Binding this target means satisfying two kinds of surface at once. Small nonpolar patches of isoleucine, leucine, valine and alanine want greasy partners, but they are hemmed in by asparagines, a lysine and an aspartate that want hydrogen bonds or opposite charge. A binder side chain that suits one patch can easily offend its neighbor.

The target is the NifU N-terminal domain-containing protein of Mesomycoplasma conjunctivae, from a family known for helping to assemble iron-sulfur clusters. The binder is an 81-residue minibinder. Everything here, structures and outcomes alike, is computed by a structure prediction model; no experiment has tested it.

Target sequence: MQSANNLVNDETVCKTGQFYYNNYCDDAIALEIEIKNGKIVQVKTCAHGCTILKSAANLIANQILDKNLQDVKKLLSDYQKMLENQEINLDLQDLNALVNTKNHKNRLVCATLFSVAIREKIKEFEDG

Starting binder sequence: MNKKLEALMALVRRAQERLERGEIDENFLAALSIAYDDVVDEAEEDDGGDGEFIRRILRPLRYLLDRLIYEYRRRRRRRRQ

Predicted starting complex, target first:
């Protein structure tokens, strides 16, 4: 049974996507976003690596769908603050499961890789 | 501590709802298991750790998480048949 909430491992993105890496483990993430009328209308991802990376990617992708870019930037900013401060933010809902990743070596990097990739894709859209 | 436990309990409840709707996310279940372990570690590190608190709250929550993981795996196997 396939879940609409599992947006990881899109075949096309896995074959042709631009991958973002970190240097501490085998984590790799690629993504494509589609923006219409200033809103994210589609997110496709391919993630290889740890559970934290895959969880963050899927959870963020689900929460940014149908949001305008300003709200997406706020969500990513709030997420980064939650990770750094290790404090629950109720607006982040399921992402709060990741609140203590800073306590674990290299897991903070896993938790932030997808958000970095999203920010770069948004910047590319806005610059282009 | 109490805010993180409350958040974890809400997250587990949402996982149950998703299982009932057939919208299971194995990455989310894995994240919940990690979050649970983090809450246990913080409770054990707290100088005022309370065995009653652990027995009344954390153990039943562990059992519920294990049941959700079992149900996910069972449903995954049935789809492969």
């Amino acid at each position: 049974m396939q879940s609409a909430n599992n947006l990881v491992n899109d075949e096309t993105v896995c074959k042709t996507g631009q991958f973002y890496y970190n240097n501490y483990c085998d984590d790799a993430i690629a993504l494509e976003i589609e923006i219409k009328n200033g809103k994210i209308v589609q997110v496709k991802t391919c993630a290889h690596g740890c559970t934290i990376l895959k969880s963050a990617a899927n959870l963020i992708a689900n929460q940014i769908l149908d949001k305008n870019l300003q709200d997406v930037k706020k969500l990513l900013s709030d997420y980064q603050k939650m990770l750094e401060n290790q404090e629950i933010n109720l607006d982040l809902q399921d992402l709060n499961a990741l609140v203590n990743t800073k306590n674990h070596k290299n897991r903070l990097v896993c938790a932030t890789l997808f958000s970095v990739a999203i920010r770069e894709k948004i910047k590319e859209f806005e610059d282009g | 501590m109490n805010k993180k436990l409350e958040a974890l309990m809400a997250l587990v409840r949402r996982a149950q709802e998703r299982l009932e709707r057939g919208e299971i996310d194995e990455n989310f279940l894995a994240a919940l298991s990690i979050a649970y372990d983090d809450v246990v570690d913080e409770a054990e590190e707290d100088d005022g750790g309370d065995g009653e608190f652990i027995r009344r709250i954390l153990r039943p929550l562990r059992y519920l998480l294990d049941r959700l993981i079992y149900e996910y795996r069972r449903r995954r196997r049935r789809r492969r048949q």

In the starting model, two binder helices do most of the work. On helix 1, K4 and A7 meet target I88, L11 lies against D94 and A97, and R14 and R18 form salt bridges with D94. In the loop that follows, D25 hydrogen-bonds to N58. On helix 2, N27 sits by K54 and S55, F28 covers L59 and D94, and D38 and E42 reach N100. Each variant below is compared with the running best, meaning the best design so far.

## A7V

A7 sits on helix 1 of the binder, where its small methyl group rests against target I88. The replacement keeps the position nonpolar but makes the side chain larger.

What's A7V likely to do to binding?

Prediction: Likely enhance it, by a large margin. V7 still rests on I88, and the probable reason is that valine offers this nonpolar neighbor more surface than alanine does. A7V is carried forward.

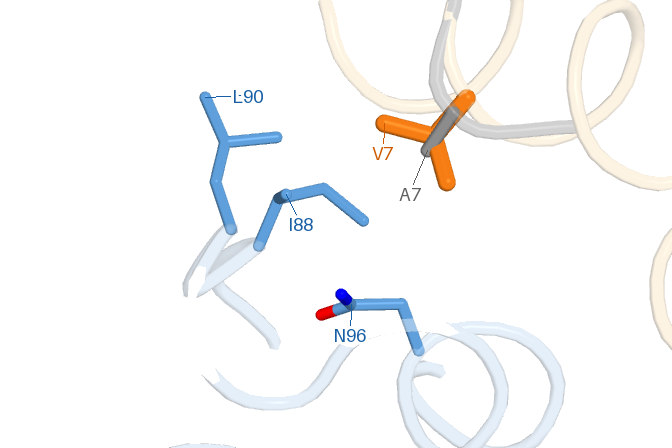
Close-up of A7V with target residues I88, L90 and N96; the old side chain is gray, the new one orange and the target blue. Dashes in these pictures mark polar contacts in a single prediction; the text goes by what most predictions agree on, which may be fewer bonds.

## L11H, F28A and L32E

Three replacements arrive together. L11 on helix 1 lies against target D94 and A97, F28 on helix 2 covers L59 and D94, and L32, one turn further along helix 2, only grazes A97.

Relative to the running best, is the L11H, F28A, L32E variant a tighter or a looser binder of the target?

Prediction: Looser, and by a lot. The model finds no reliable placement for this variant, so its new contacts can't be read. All three replacements remove nonpolar surface, which plausibly hurts, but the trial can't say which one matters most. The running best stays as it was.

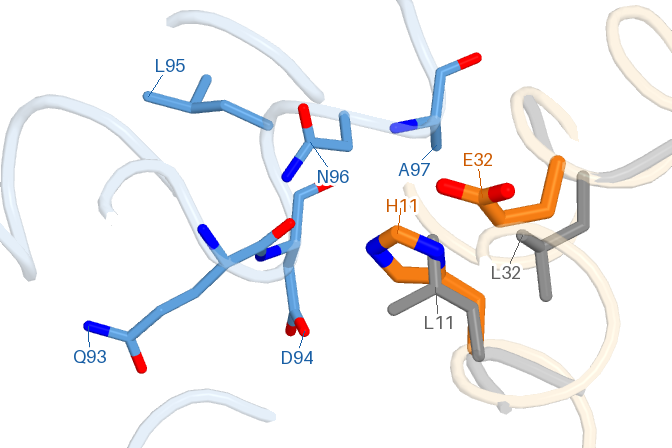
Close-up of L11H and L32E, laid onto the earlier design's pose, with target residues Q93, D94, L95, N96 and A97.

## K4R

K4, near the start of helix 1, does several jobs: its side chain hydrogen-bonds to the backbone of target Q86 and to N100, and it also lies against I88, V99 and N100. Arginine keeps the positive charge on a bulkier head.

Is K4R likely to strengthen binding?

Prediction: No, it probably weakens it, and severely. R4 keeps both hydrogen bonds and its contact with I88, but no longer lies against V99 or N100. The larger charged group may simply fit less well beside these residues. K4 is retained.

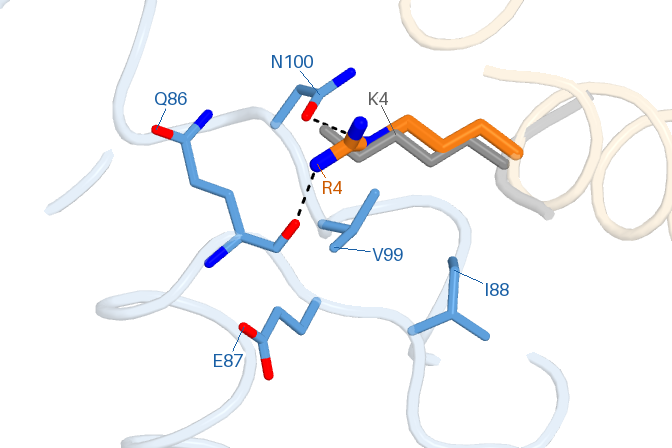
Close-up of K4R with target residues Q86, E87, I88, V99 and N100.

## L11Y

This variant returns to L11, which touches target D94 and A97, and changes it alone. Tyrosine brings an aromatic ring and a hydroxyl in place of leucine's compact branched chain.

I was wondering whether you might tell me if the L11Y change makes this binder a weaker binder of the target.

Prediction: Yes, a much weaker binder. Again the model settles on no trustworthy pose, so there are no new contacts to report. One inference is that the ring is too big for the space next to A97. L11 remains in the running best.

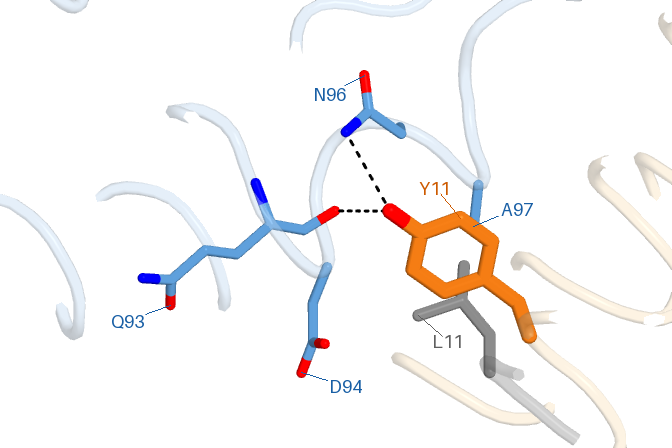
Close-up of L11Y with target residues Q93, D94, N96 and A97.

## N27Y

N27 opens helix 2. Its side chain sits against target K54 and S55, while its backbone hydrogen-bonds to S55. Tyrosine would add a large aromatic surface that still carries a polar group.

If we make N27Y, do we lose affinity?

Prediction: No, we gain it. Y27 keeps the old contacts, adds V8 and N58, and hydrogen-bonds to N9, although A30 loses its touch on T51. The likely benefit is the ring's broader reach over a mixed surface. N27Y joins A7V in the running best.

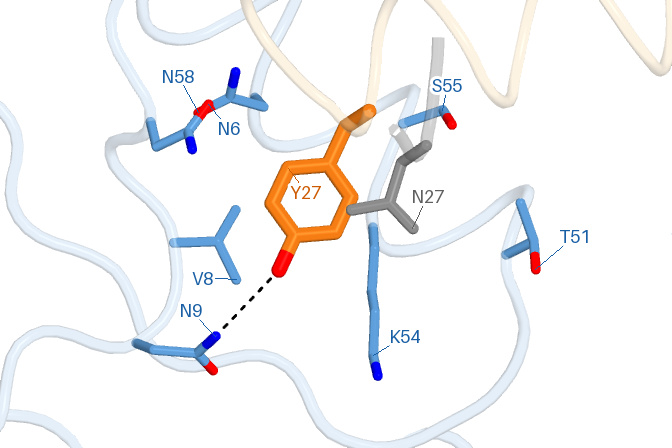
Close-up of N27Y with target residues N6, V8, N9, T51, K54, S55 and N58.

## R59A

R59 is on helix 3 of the binder, away from the interface, and has no steady contact with the target. Alanine removes its charge and most of its length.

What is the expected binding outcome of R59A?

Prediction: Probably diminished binding, with a large drop. A59 doesn't touch the target either. Elsewhere, V7 picks up N96 and R14 lies closer along D94, while K3 loses I88 and K4 loses its bond to the Q86 backbone and its contact with V99. These modest shifts don't explain so big an effect. R59 stays.

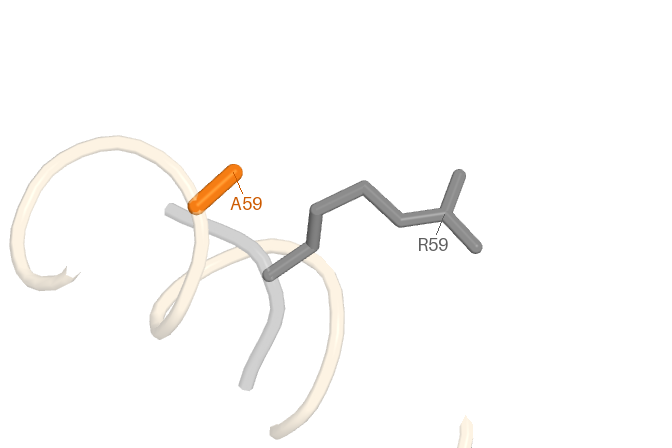
Close-up of R59A; no target residue is close enough to be drawn.

## A15G

A15 lies on helix 1 but has no steady contact with the target. The replacement takes away just one methyl group.

What's A15G likely to do to binding?

Prediction: Likely diminish it. G15 makes no target contact, yet K4 loses both hydrogen bonds and its touch on V99, while V7 gains N96, R14 lies against D94 and D38 bonds to N100. Glycine makes helices more flexible, so a less firmly held helix 1 is a reasonable guess. A15 is kept.

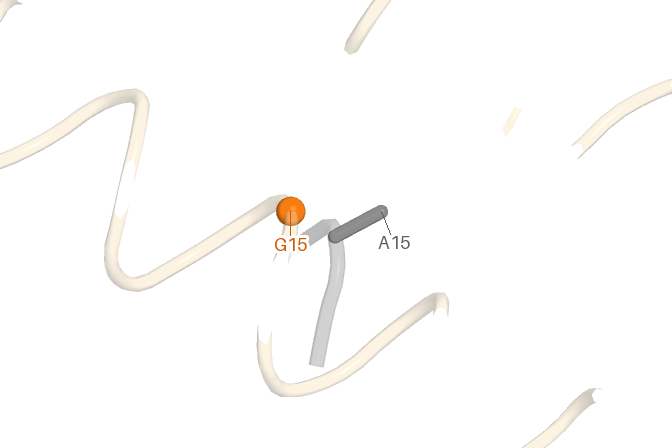
Close-up of A15G; no target residue is close enough to be drawn.

## E17R

E17 is also on helix 1 and also clear of the target. Here the charge flips from negative to positive.

Relative to the running best, is the E17R variant a tighter or a looser binder of the target?

Prediction: Neither; affinity roughly matches the reference. R17 has no steady target contact, just like the glutamate before it, which fits a charge swap that the target hardly feels. The running best is unchanged.

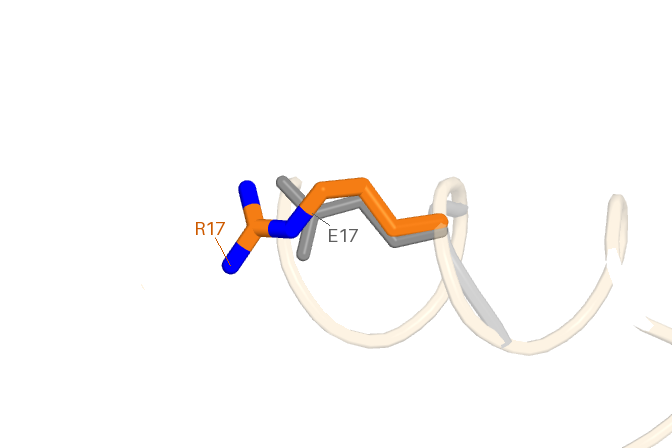
Close-up of E17R; no target residue is close enough to be drawn.

## E23K

E23 belongs to the loop between helices 1 and 2, where it makes only glancing contact with target S3 and A4. Lysine reverses its charge.

Is E23K likely to strengthen binding?

Prediction: No, it probably weakens it a great deal. K23 brushes Q2 and N5 instead. K4 loses its two hydrogen bonds and V99, while V7 gains N96, R14 gains contact along D94 and D38 bonds to N100. Such a mix of small losses and gains leaves the size of the drop unexplained. E23 stays.

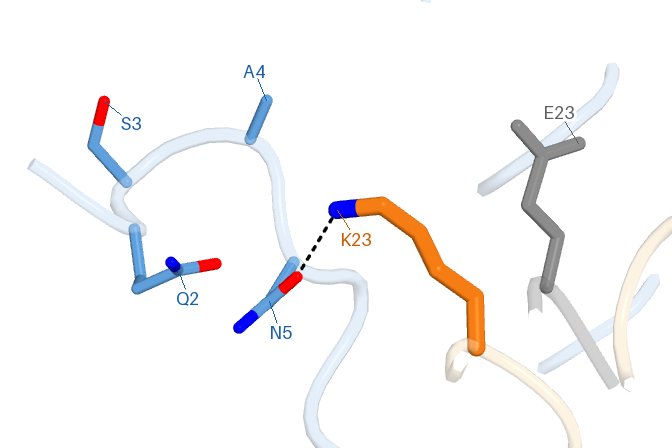
Close-up of E23K with target residues Q2, S3, A4 and N5.

## D25F

D25, in the same loop, hydrogen-bonds to target N58. Phenylalanine swaps that small acid for a large nonpolar ring.

I was wondering whether you might tell me if the D25F change makes this binder a weaker binder of the target.

Prediction: Yes, a far weaker binder. F25 lies against N5, and the bond to N58 is gone. So are K4's bond to the Q86 backbone and Y27's bond to N9. The likely problem is that phenylalanine's side chain can't hydrogen-bond with the asparagines around it. D25 is retained.

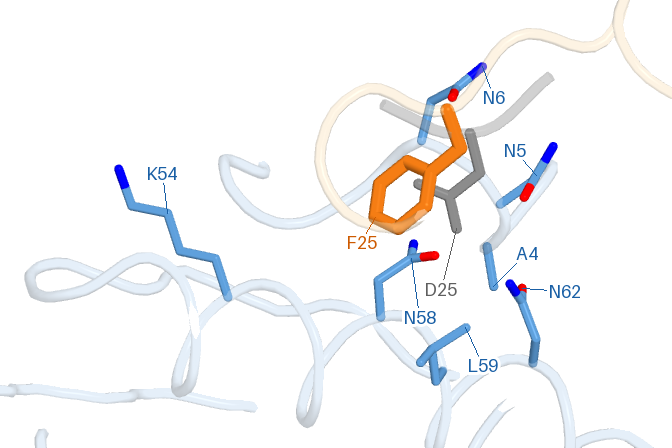
Close-up of D25F with target residues A4, N5, N6, K54, N58, L59 and N62.

## L11M, D25N and F28Y

Three interface positions change at once. In the running best, L11 touches target A97, D25 hydrogen-bonds to N58, and F28 covers L59 and D94. All three replacements are close relatives of the originals.

If we make L11M, D25N and F28Y, do we lose affinity?

Prediction: No, we gain it. M11 touches both D94 and A97. N25 keeps N58 and adds a bond to the backbone of N5. Y28 holds its old contacts and hydrogen-bonds to D94. K4, though, keeps only I88. Extra polar pairing without loss of nonpolar cover is a plausible reason, but the credit can't be divided among the three. All are carried forward.

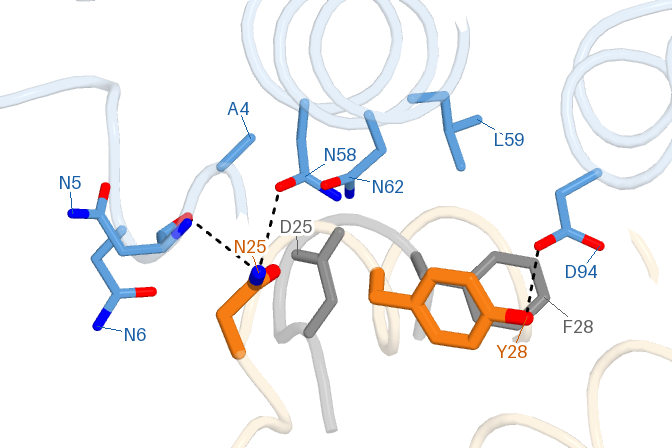
Close-up of D25N and F28Y with target residues A4, N5, N6, N58, L59, N62 and D94.

## V7S, R14H and Y27F

Another trio. V7 touches target I88 and N96, R14 forms a salt bridge with D94, and Y27 lies over V8, K54 and N58 while its backbone bonds to S55.

What is the expected binding outcome of V7S, R14H and Y27F?

Prediction: Probably diminished binding, by a wide margin. S7 only skims Q93 and N96, H14 still bonds to D94 and lies against it, and F27 keeps V8, K54 and the backbone bond but loses N58. Less nonpolar surface at position 7 may contribute, though the variant can't separate the three effects. None is kept.

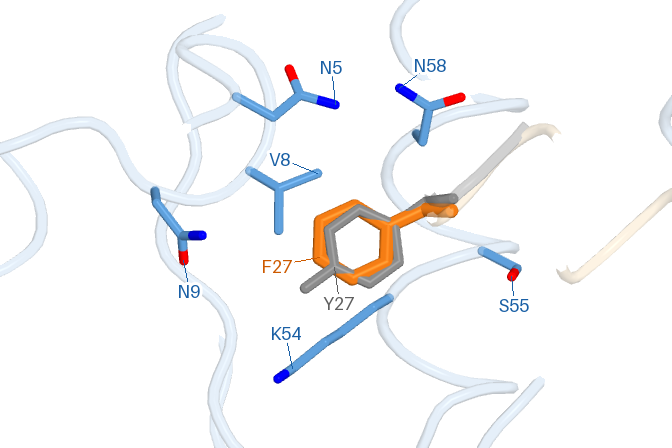
Close-up of Y27F with target residues N5, V8, N9, K54, S55 and N58.

## A10R, G48S and F53A

A10 is on helix 1, G48 in a loop and F53 on helix 3. None has a steady contact with the target.

What's the combination of A10R, G48S and F53A likely to do to binding?

Prediction: Likely nothing much. R10, S48 and A53 are as remote from the target as the residues they replace, which fits the flat result. The running best stands.

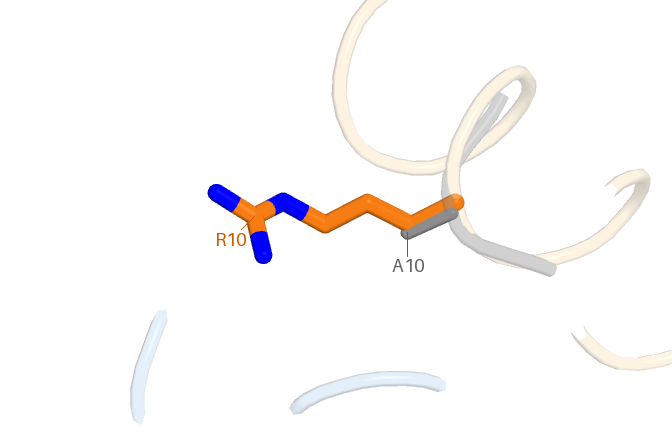
Close-up of A10R; no target residue is close enough to be drawn.

## D37N

D37 sits on helix 2, next to the interface residue D38, but makes no steady target contact itself. Asparagine is similar in size and lacks the charge.

Relative to the running best, is the D37N variant a tighter or a looser binder of the target?

Prediction: Neither; affinity is about the same. N37 also stays off the target, so losing the charge here probably matters little. D37 remains.

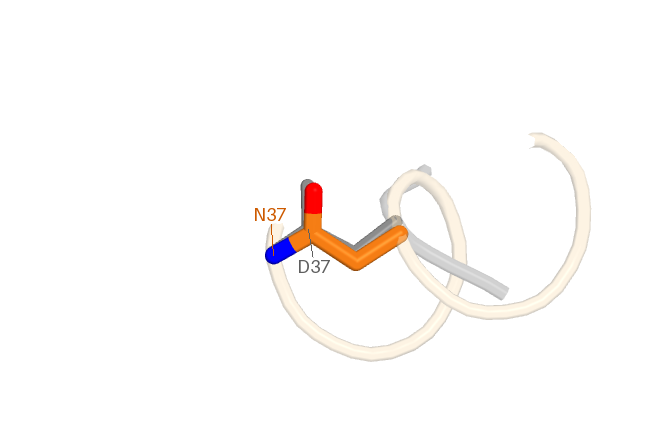
Close-up of D37N; no target residue is close enough to be drawn.

## K4L

In the running best, K4 touches only target I88. Leucine gives up the positive charge for a purely nonpolar side chain.

Is K4L likely to strengthen binding?

Prediction: No, probably neutral. L4 rests on I88 and also reaches V99. A plausible reading is that the added nonpolar contact offsets the lost charge. Lysine stays in the running best.

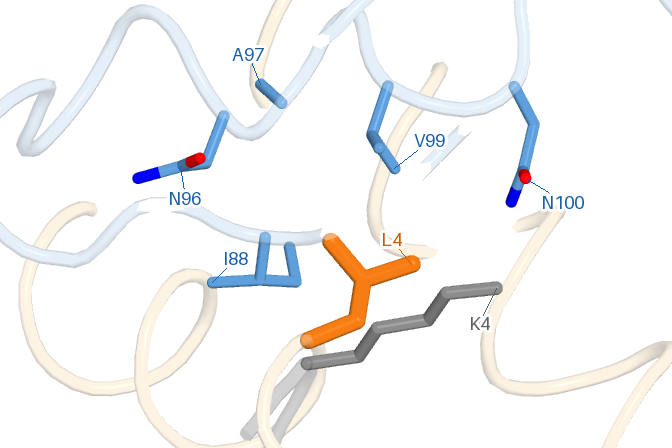
Close-up of K4L with target residues I88, N96, A97, V99 and N100.

## K4L, E45A and R74E

K4L appears again, now with two replacements that lie off the interface: E45A on helix 2 and R74E on helix 3. K4 touches I88; E45 and R74 have no steady target contact.

I was wondering whether you might tell me if combining K4L, E45A and R74E makes this binder a weaker binder of the target.

Prediction: Not weaker, just about equivalent. L4 again meets I88 and V99, while A45 and E74 stay clear of the target, consistent with little net effect. The running best is not replaced.

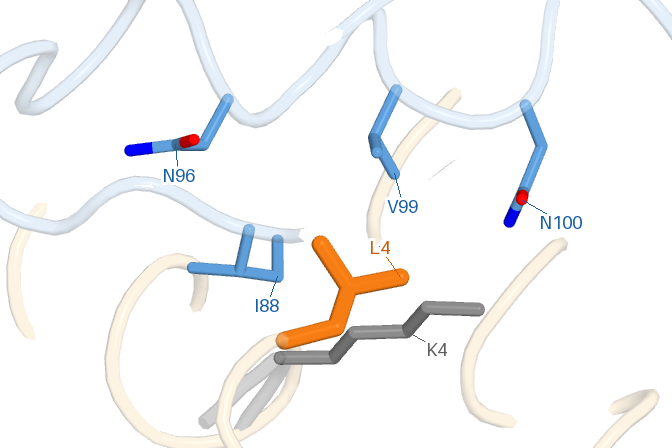
Close-up of K4L with target residues I88, N96, V99 and N100.

## A10R

Here A10R, seen earlier in a trio, stands alone. A10 is on helix 1 with no steady target contact.

If we make A10R, do we lose affinity?

Prediction: No, affinity is roughly kept. R10 also makes no steady contact, so even a long charged side chain seems tolerable at this position. A10 stays.

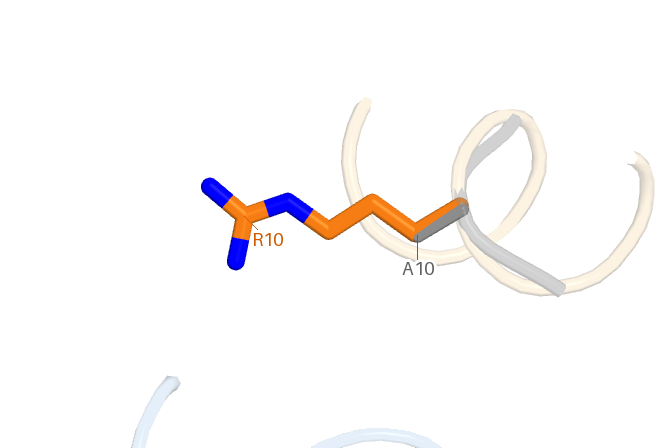
Close-up of A10R; no target residue is close enough to be drawn.

## What this target wants from a binder

The overall best design carries A7V, L11M, D25N, N27Y and F28Y, and is predicted to bind far better than the start.

Final binder sequence: MNKKLEVLMAMVRRAQERLERGEINEYYLAALSIAYDDVVDEAEEDDGGDGEFIRRILRPLRYLLDRLIYEYRRRRRRRRQ

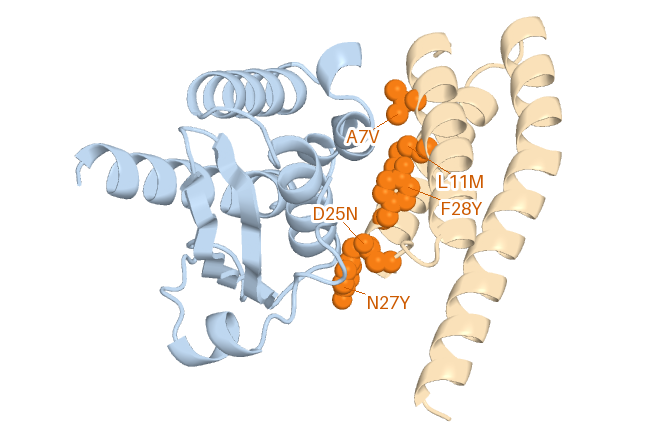
The whole final complex, with the target pale blue, the binder pale orange and the side chains that differ from the start shown as orange spheres.

The predictions favor a nonpolar side chain at position 7, facing I88; valine beats alanine there, and serine appears only in a losing trio. Position 11, beside A97 and D94, favors a flexible or compact nonpolar chain such as methionine or leucine. Tyrosine fails there on its own. Position 4 tolerates lysine or leucine over I88, but arginine did badly in an earlier background.

Position 14 pairs a positive charge with D94, and arginine is the safe choice, since histidine was tried only alongside other changes. Position 25 wants a small polar side chain for N58 and the N5 backbone, not a large nonpolar ring. Position 27 favors tyrosine over asparagine, spanning V8, K54 and N58. Position 28 suits an aromatic over L59, and tyrosine can also bond to D94, though its own share of the gain is unknown. A35 against A97 and D38 with N100 complete the interface, and neither was varied.

Away from the contacts, positions 10, 17 and 37 look permissive. Positions 15, 23 and 59 do not, even though they touch the target little or not at all, so distance from the interface is no guarantee that a change is harmless.